Substitutions in a nanobody against a bacterial plasmid stabilization system protein

The surface this nanobody covers on its target, a bacterial plasmid stabilization system protein, has two parts. One is a helical face where hydrophobic side chains lie among acidic ones. The other is the N-terminal tail and the short strand after it, which offer backbone groups for hydrogen bonding. All structures and binding outcomes here are computed predictions, and none comes from an experiment.

Target sequence: MNLPLIVNPEAEADLADAWAWYDGRRAGLGDVFLERVEEVFARIQQSPGLYAMVFQDLRLERVRRFPYVVVYPVDADQITILAVYHTSRDPRGWQHRA

Starting nanobody sequence: EVKLVESGGGLVQPGGSLRLSCAASGGFSTLAVMGWYRQTPGKQRDLVADIRISGKANYGDSVKGRFTISRDNTKNTVYLQMNSLKPEDTAVYYCARRDPPFYSINGEEYIYWGQGTQVTVSS

Predicted complex (target, then binder):
Amino acid sequence: MNLPLIVNPEAEADLADAWAWYDGRRAGLGDVFLERVEEVFARIQQSPGLYAMVFQDLRLERVRRFPYVVVYPVDADQITILAVYHTSRDPRGWQHRA
Amino acid sequence: EVKLVESGGGLVQPGGSLRLSCAASGGFSTLAVMGWYRQTPGKQRDLVADIRISGKANYGDSVKGRFTISRDNTKNTVYLQMNSLKPEDTAVYYCARRDPPFYSINGEEYIYWGQGTQVTVSS
């Protein structure tokens, strides 16, 4: 049994904002971004302890070909997606969500 | 809790039109695919149309060219415009939200269903 992956409301907003930004630059690019995110979420669920913790109990995984990271803790009963966050932004923005 | 509420069903003559609406509440999911399925007694629910957040849509073969799915992301609402209705379109129409498999403990897609709305096409 895999742990369920739960996307917090703030991370849902991150996804919607990023989708809108990319699709506004070029139609369809937002969908490509979301496909890369789905790949990351699937990998995280399959191997939740693969990457080392980088801040408190939080782990990061990059979104392939986009300057975004997925921020997540792993608990005994679930994986929580706290942020999908542009790598150029101040990390304190997602650290406050912890 | 995810909740889906359909409206807009009814009785219509062949060749007529109806527009179904589905209001979703209980949280927005960017990766979920929203859609419409239909079911006649004794049969499985068949895909009518689904739509991604981008507006990209897929249609069942029997409704292509006659039905149009759309969504308003600000209202978390999905619509199905049904034109050129035929008696074969008579069914209960269900709104659905299909979540990706990694959201579930079993790694399988989970589908939230509305209560259904009856569409009857009869002369």

Residues are numbered sequentially along each chain, without an antibody numbering scheme. At the start, the binder's CDR1 lies against target E12, L15, L34, E38 and F41, while CDR2 meets target W19, D31 and E38. CDR3 spans the tail, the strand and the helix around target F41. Each trial modifies the current lead, meaning the best design so far, and is compared with it.

1. Y103W enlarges a CDR3 tyrosine that rests on L5 and V7 of the target's strand. The substitution is predicted to impair binding severely. The variant cannot be placed reliably on the target, so its contacts are unknown, but the bulkier indole may not fit where the tyrosine ring sits.

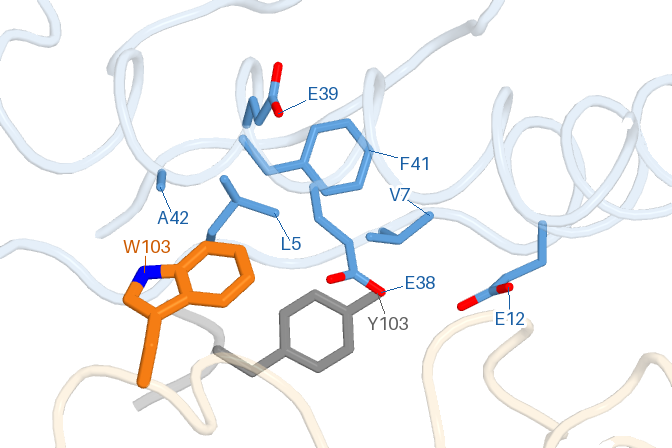
Y103W near target L5, V7 and F41, with the old side chain gray, the new one orange and target residues blue. Each close-up shows one of several predicted models, with close polar atoms joined by dashes; the text follows the consensus of the predictions, so the two can differ.

2. S104Y puts an aromatic ring on the next CDR3 residue, whose backbone hydrogen bonds to target Q45. By the model, this variant is much less likely to bind. No dependable bound arrangement emerges. Since the original contact uses the backbone, the rigid ring may act indirectly, by disturbing how the loop settles.

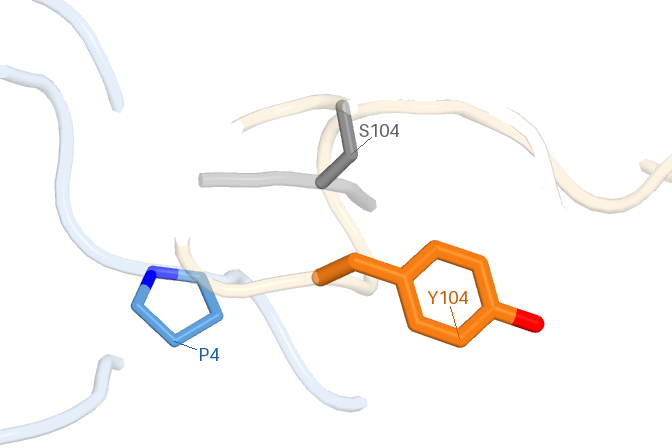
S104Y beside target P4.

3. F102V shrinks a CDR3 phenylalanine that lies against target E38, F41, A42 and Q45 and makes backbone hydrogen bonds to L5 and Q45. The change is predicted to be tolerated, without enough benefit to replace the current lead. Valine keeps the F41 and A42 contacts and the Q45 hydrogen bond, but loses the others. Binder L31 leaves target E38, while binder Y103 gains contact with target F41, which may compensate for the missing ring.

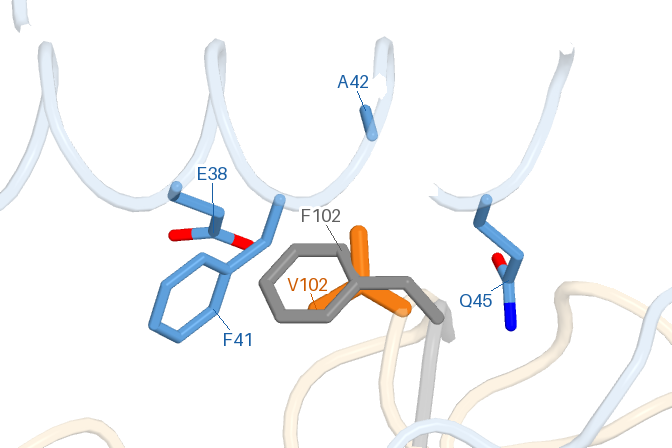
F102V with target E38, F41, A42 and Q45.

4. F102H swaps the same phenylalanine, with its helix and strand contacts, for a smaller, polar ring. The variant scores far below the current lead and has no convincing placement. Given that valine serves here, the patch around target F41 and A42 probably needs hydrophobic character more than it needs a ring.

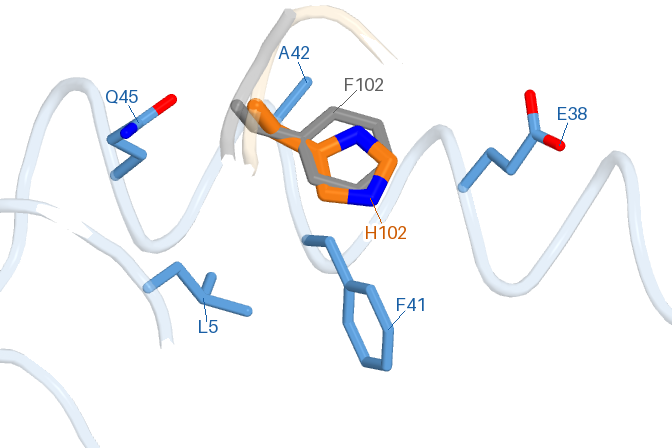
F102H with target L5, E38, F41, A42 and Q45.

5. I105G removes a CDR3 side chain that touches target M1, at a position whose backbone pairs with that of target N2. This is predicted to improve binding, and the variant becomes the current lead. Glycine keeps the hydrogen bond and gives up the M1 contact. Contacts alone do not explain the gain, though the loop may settle more easily without a β-branched side chain.

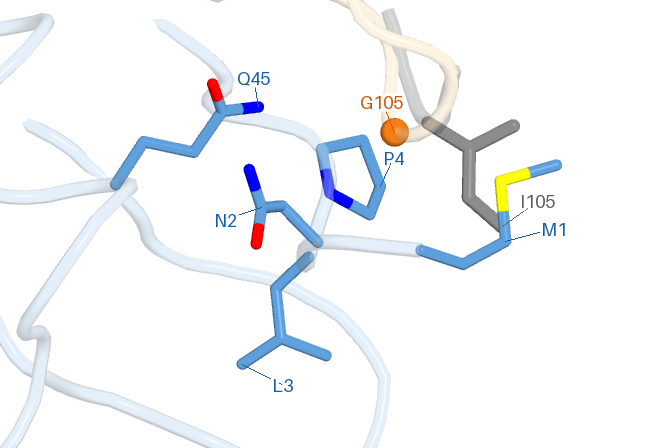
I105G along target residues M1 to P4.

6. G105P exchanges that flexible glycine, held only by its backbone bond to target N2, for a constrained ring. The two designs score about the same, and glycine stays. Proline preserves the bond and adds contact with target M1 and P4. Flexibility is therefore unlikely to be the whole reason for glycine's advantage over isoleucine.

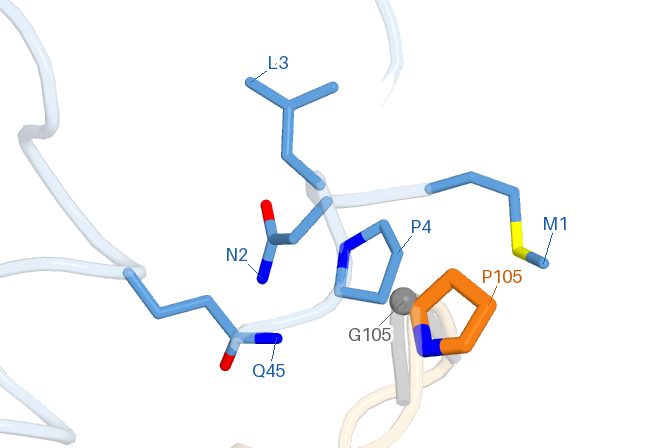
G105P along target residues M1 to P4.

7. I53Y alters a CDR2 isoleucine that touches target W19 in the starting design and A16 in the current lead. The substitution is predicted to strengthen binding and is carried forward. Tyrosine reaches both A16 and W19, and its broad ring probably covers this hydrophobic stretch of helix more fully.

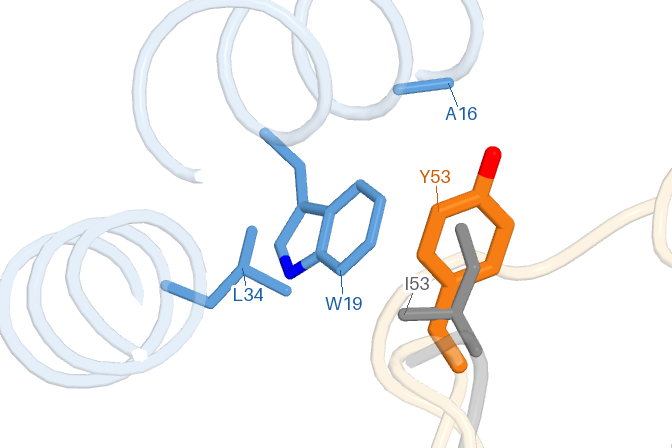
I53Y with target A16, W19 and L34.

8. Y53S trades the ring lying on target A16 and W19 for a small polar side chain. It is predicted to be highly damaging, and the model finds no reliable binding position. Together with the isoleucine result, this suggests that position 53 needs a substantial nonpolar surface.

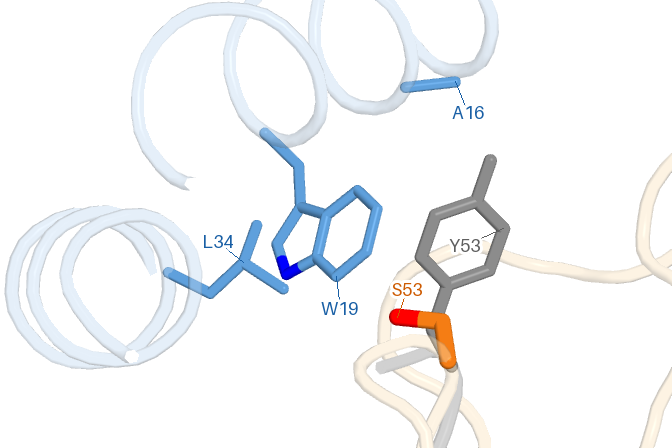
Y53S with target A16, W19 and L34.

9. S54K lengthens a CDR2 residue that touches target W19 and hydrogen bonds to target D31. Binding is predicted to weaken. Lysine keeps the W19 contact but loses the hydrogen bond, despite the complementary charge of D31. Binder R52 gains a salt bridge to target E38 and binder K56 a backbone bond to target D31, while binder Y103 loses target L5. Serine's short reach seems to suit this site better.

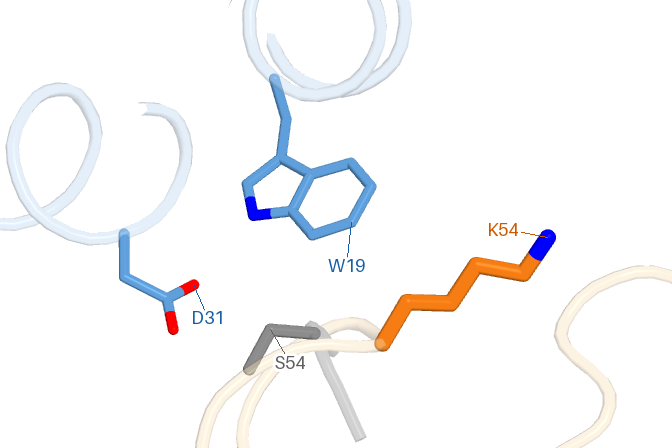
S54K with target W19 and D31.

10. N106S shortens a CDR3 asparagine that only grazes target M1. Predicted binding is essentially unchanged, so asparagine remains. Serine makes the same marginal contact, which suggests that either small polar residue contributes little at this edge of the interface.

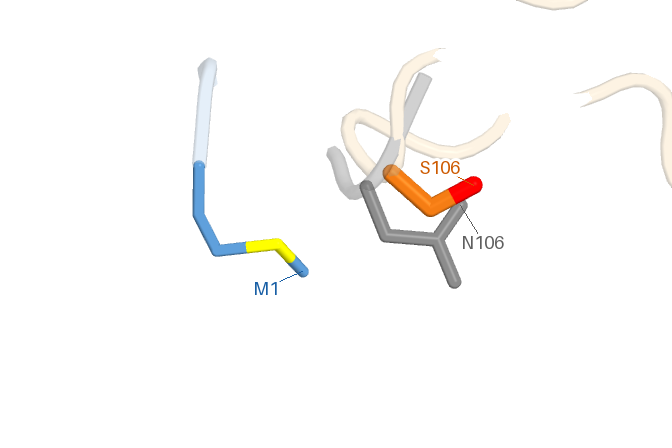
N106S beside target M1.

11. P101L replaces a CDR3 proline that makes only faint contact with target Q45. The result scores far below the current lead. Leucine finds no consistent partner, and binder T30 loses its hydrogen bond to the backbone of target E12. Proline probably matters by shaping the loop that presents binder F102 and Y103.

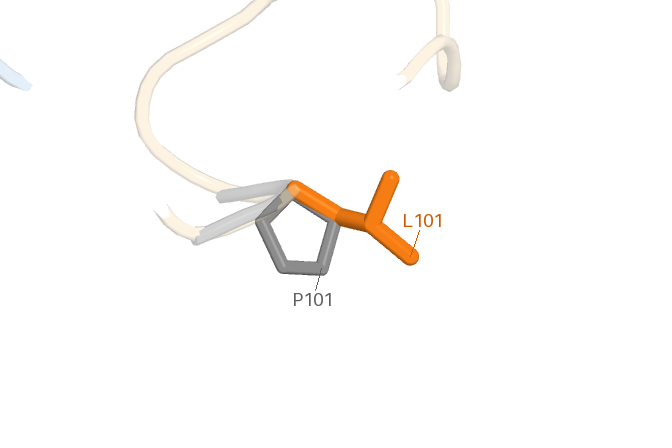
P101L, with no target residue close enough to be drawn.

12. S29M extends a CDR1 serine that just brushes target E12. A large impairment of binding is predicted. Methionine makes fuller contact with E12, but neighbouring binder T30 loses its bond to that residue's backbone. The longer side chain may push CDR1 out of position, costing more than the added contact provides.

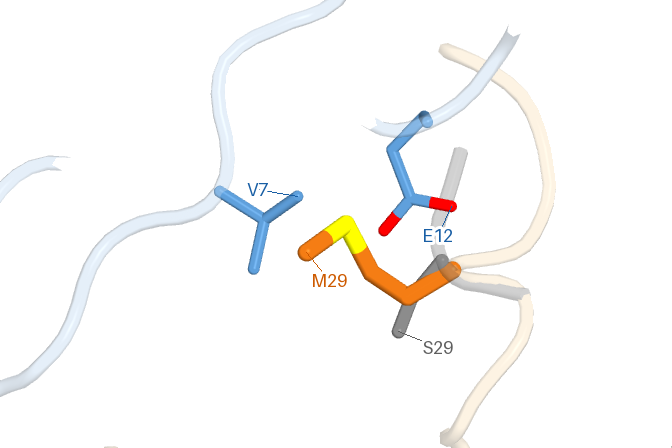
S29M with target V7 and E12.

13. T30I+S104R changes two loops. In CDR1, threonine hydrogen bonds to target E12 through both backbone and side chain and touches L15 and L34; in CDR3, the serine backbone bonds to target Q45. The pair is predicted to be advantageous, and both substitutions enter the current lead. Isoleucine gives up the side-chain bonds, keeps the other contacts and adds target A16, while arginine retains the Q45 bond. Binder F28 now meets target E12, and binder Y53 loses target A16. Better hydrophobic coverage of the helices is a plausible cause, but neither substitution is tested alone, so the credit cannot be divided.

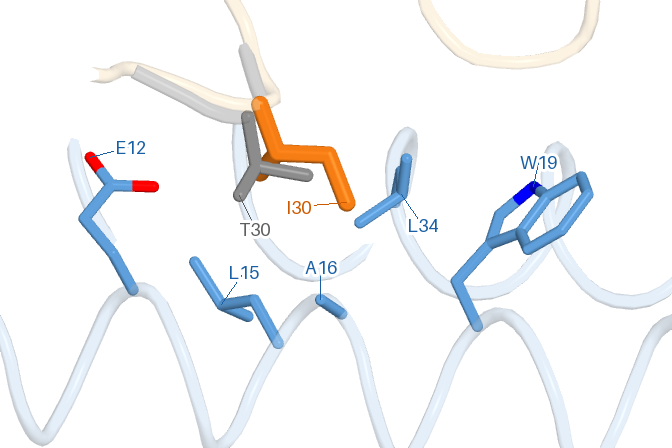
T30I with target E12, L15, A16, W19 and L34.

14. L31Q introduces an amide where a CDR1 leucine nestles against target L34, E38 and F41. The model makes this variant far less likely to bind. Glutamine holds only F41, and binder F102 no longer lies against target Q45. A polar group is probably a poor match for this largely nonpolar site.

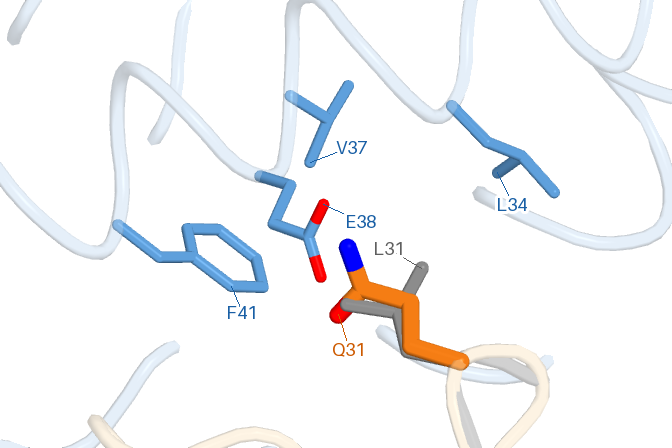
L31Q with target L34, V37, E38 and F41.

15. I30S places a hydroxyl where isoleucine covers target L15, A16 and L34 and bonds through its backbone to E12. It is predicted to weaken binding sharply, leaving no well-defined complex. Threonine also has a hydroxyl and does support a modelled complex, so the likely problem is the loss of nonpolar bulk.

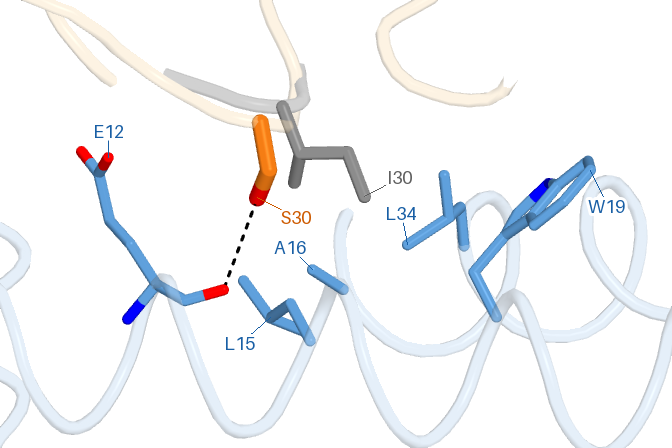
I30S with target E12, L15, A16 and L34.

16. S29Y sets a large ring in place of the CDR1 serine at the fringe of target E12. The substitution is predicted to be very damaging. No trustworthy placement remains to inspect, but the similar outcome with methionine points to limited room.

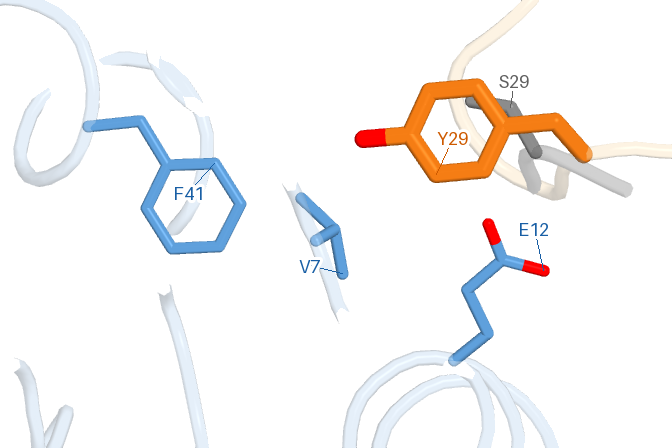
S29Y with target V7, E12 and F41.

17. S29K+N106W replaces the same serine, still lightly touching target E12, and the CDR3 asparagine, which in the current lead rests on target M1. This combination scores far below the current lead. Lysine lies against E12 without forming a salt bridge, binder F28 loses its contact there, and tryptophan only skims M1. Crowding at position 29 would fit the earlier trials, although tryptophan may share the responsibility.

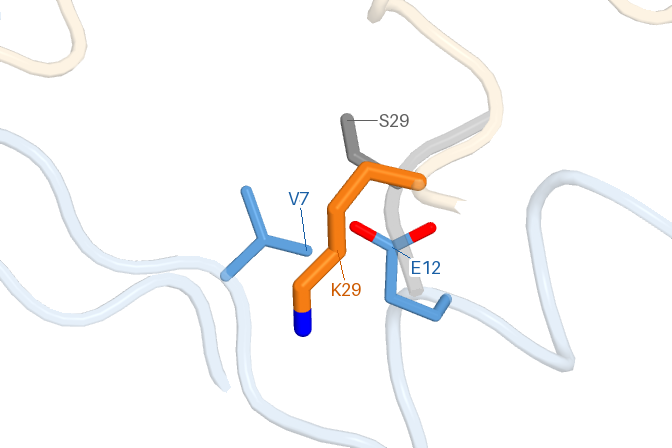
S29K with target V7 and E12.

18. Y103D substitutes a short acid for the CDR3 ring that covers target L5 and V7. The change is predicted to impair binding greatly. Aspartate scarcely reaches target P4 and L5. Binder F102 gains packing against target L5 but loses it at Q45, and binder R104 loses its backbone bond to Q45. A charge beside the hydrophobic strand probably unsettles the loop.

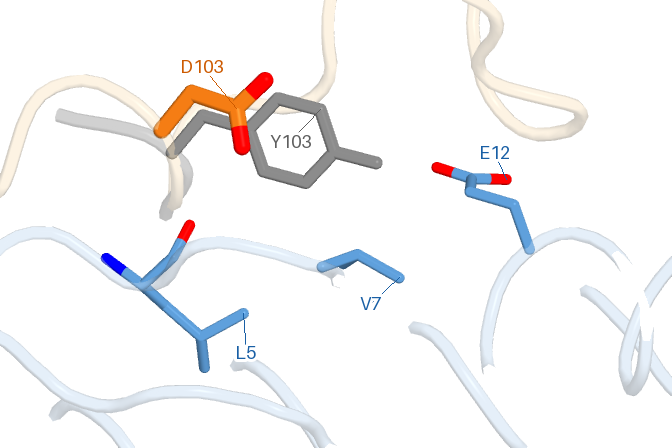
Y103D with target L5, V7 and E12.

The best design overall is the one from trial 13, which carries T30I+I53Y+S104R+I105G. It scores far above the starting design, and its interface is predicted with confidence.

Final nanobody sequence: EVKLVESGGGLVQPGGSLRLSCAASGGFSILAVMGWYRQTPGKQRDLVADIRYSGKANYGDSVKGRFTISRDNTKNTVYLQMNSLKPEDTAVYYCARRDPPFYRGNGEEYIYWGQGTQVTVSS

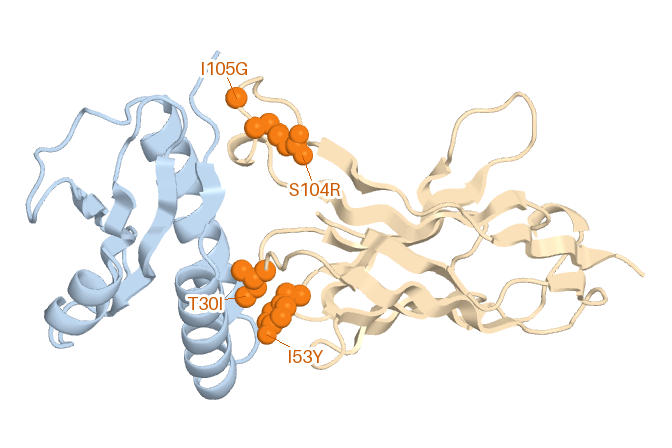
The final complex, with the target pale blue, the binder pale orange and side chains that differ from the start as orange spheres.

The predictions favor a binder that covers the target's helices with hydrophobic side chains. That means isoleucine at binder position 30 (tested only alongside R104), leucine at 31, tyrosine at 53 against target W19, and phenylalanine or valine at 102 against target F41 and A42. On the target's strand, tyrosine at binder position 103 is preferred to both a larger ring and an acid.

Around these anchors, the predictions favor serine at binder positions 29 and 54, proline at 101, and glycine or proline at 105, with the CDR3 backbone bonding to target N2 and Q45. Position 104 accepts serine or arginine, and 106 asparagine or serine. They argue against bulk at 29, lysine at 54, leucine at 101, tyrosine at 104, and trading the hydrophobic anchors for small or strongly polar side chains.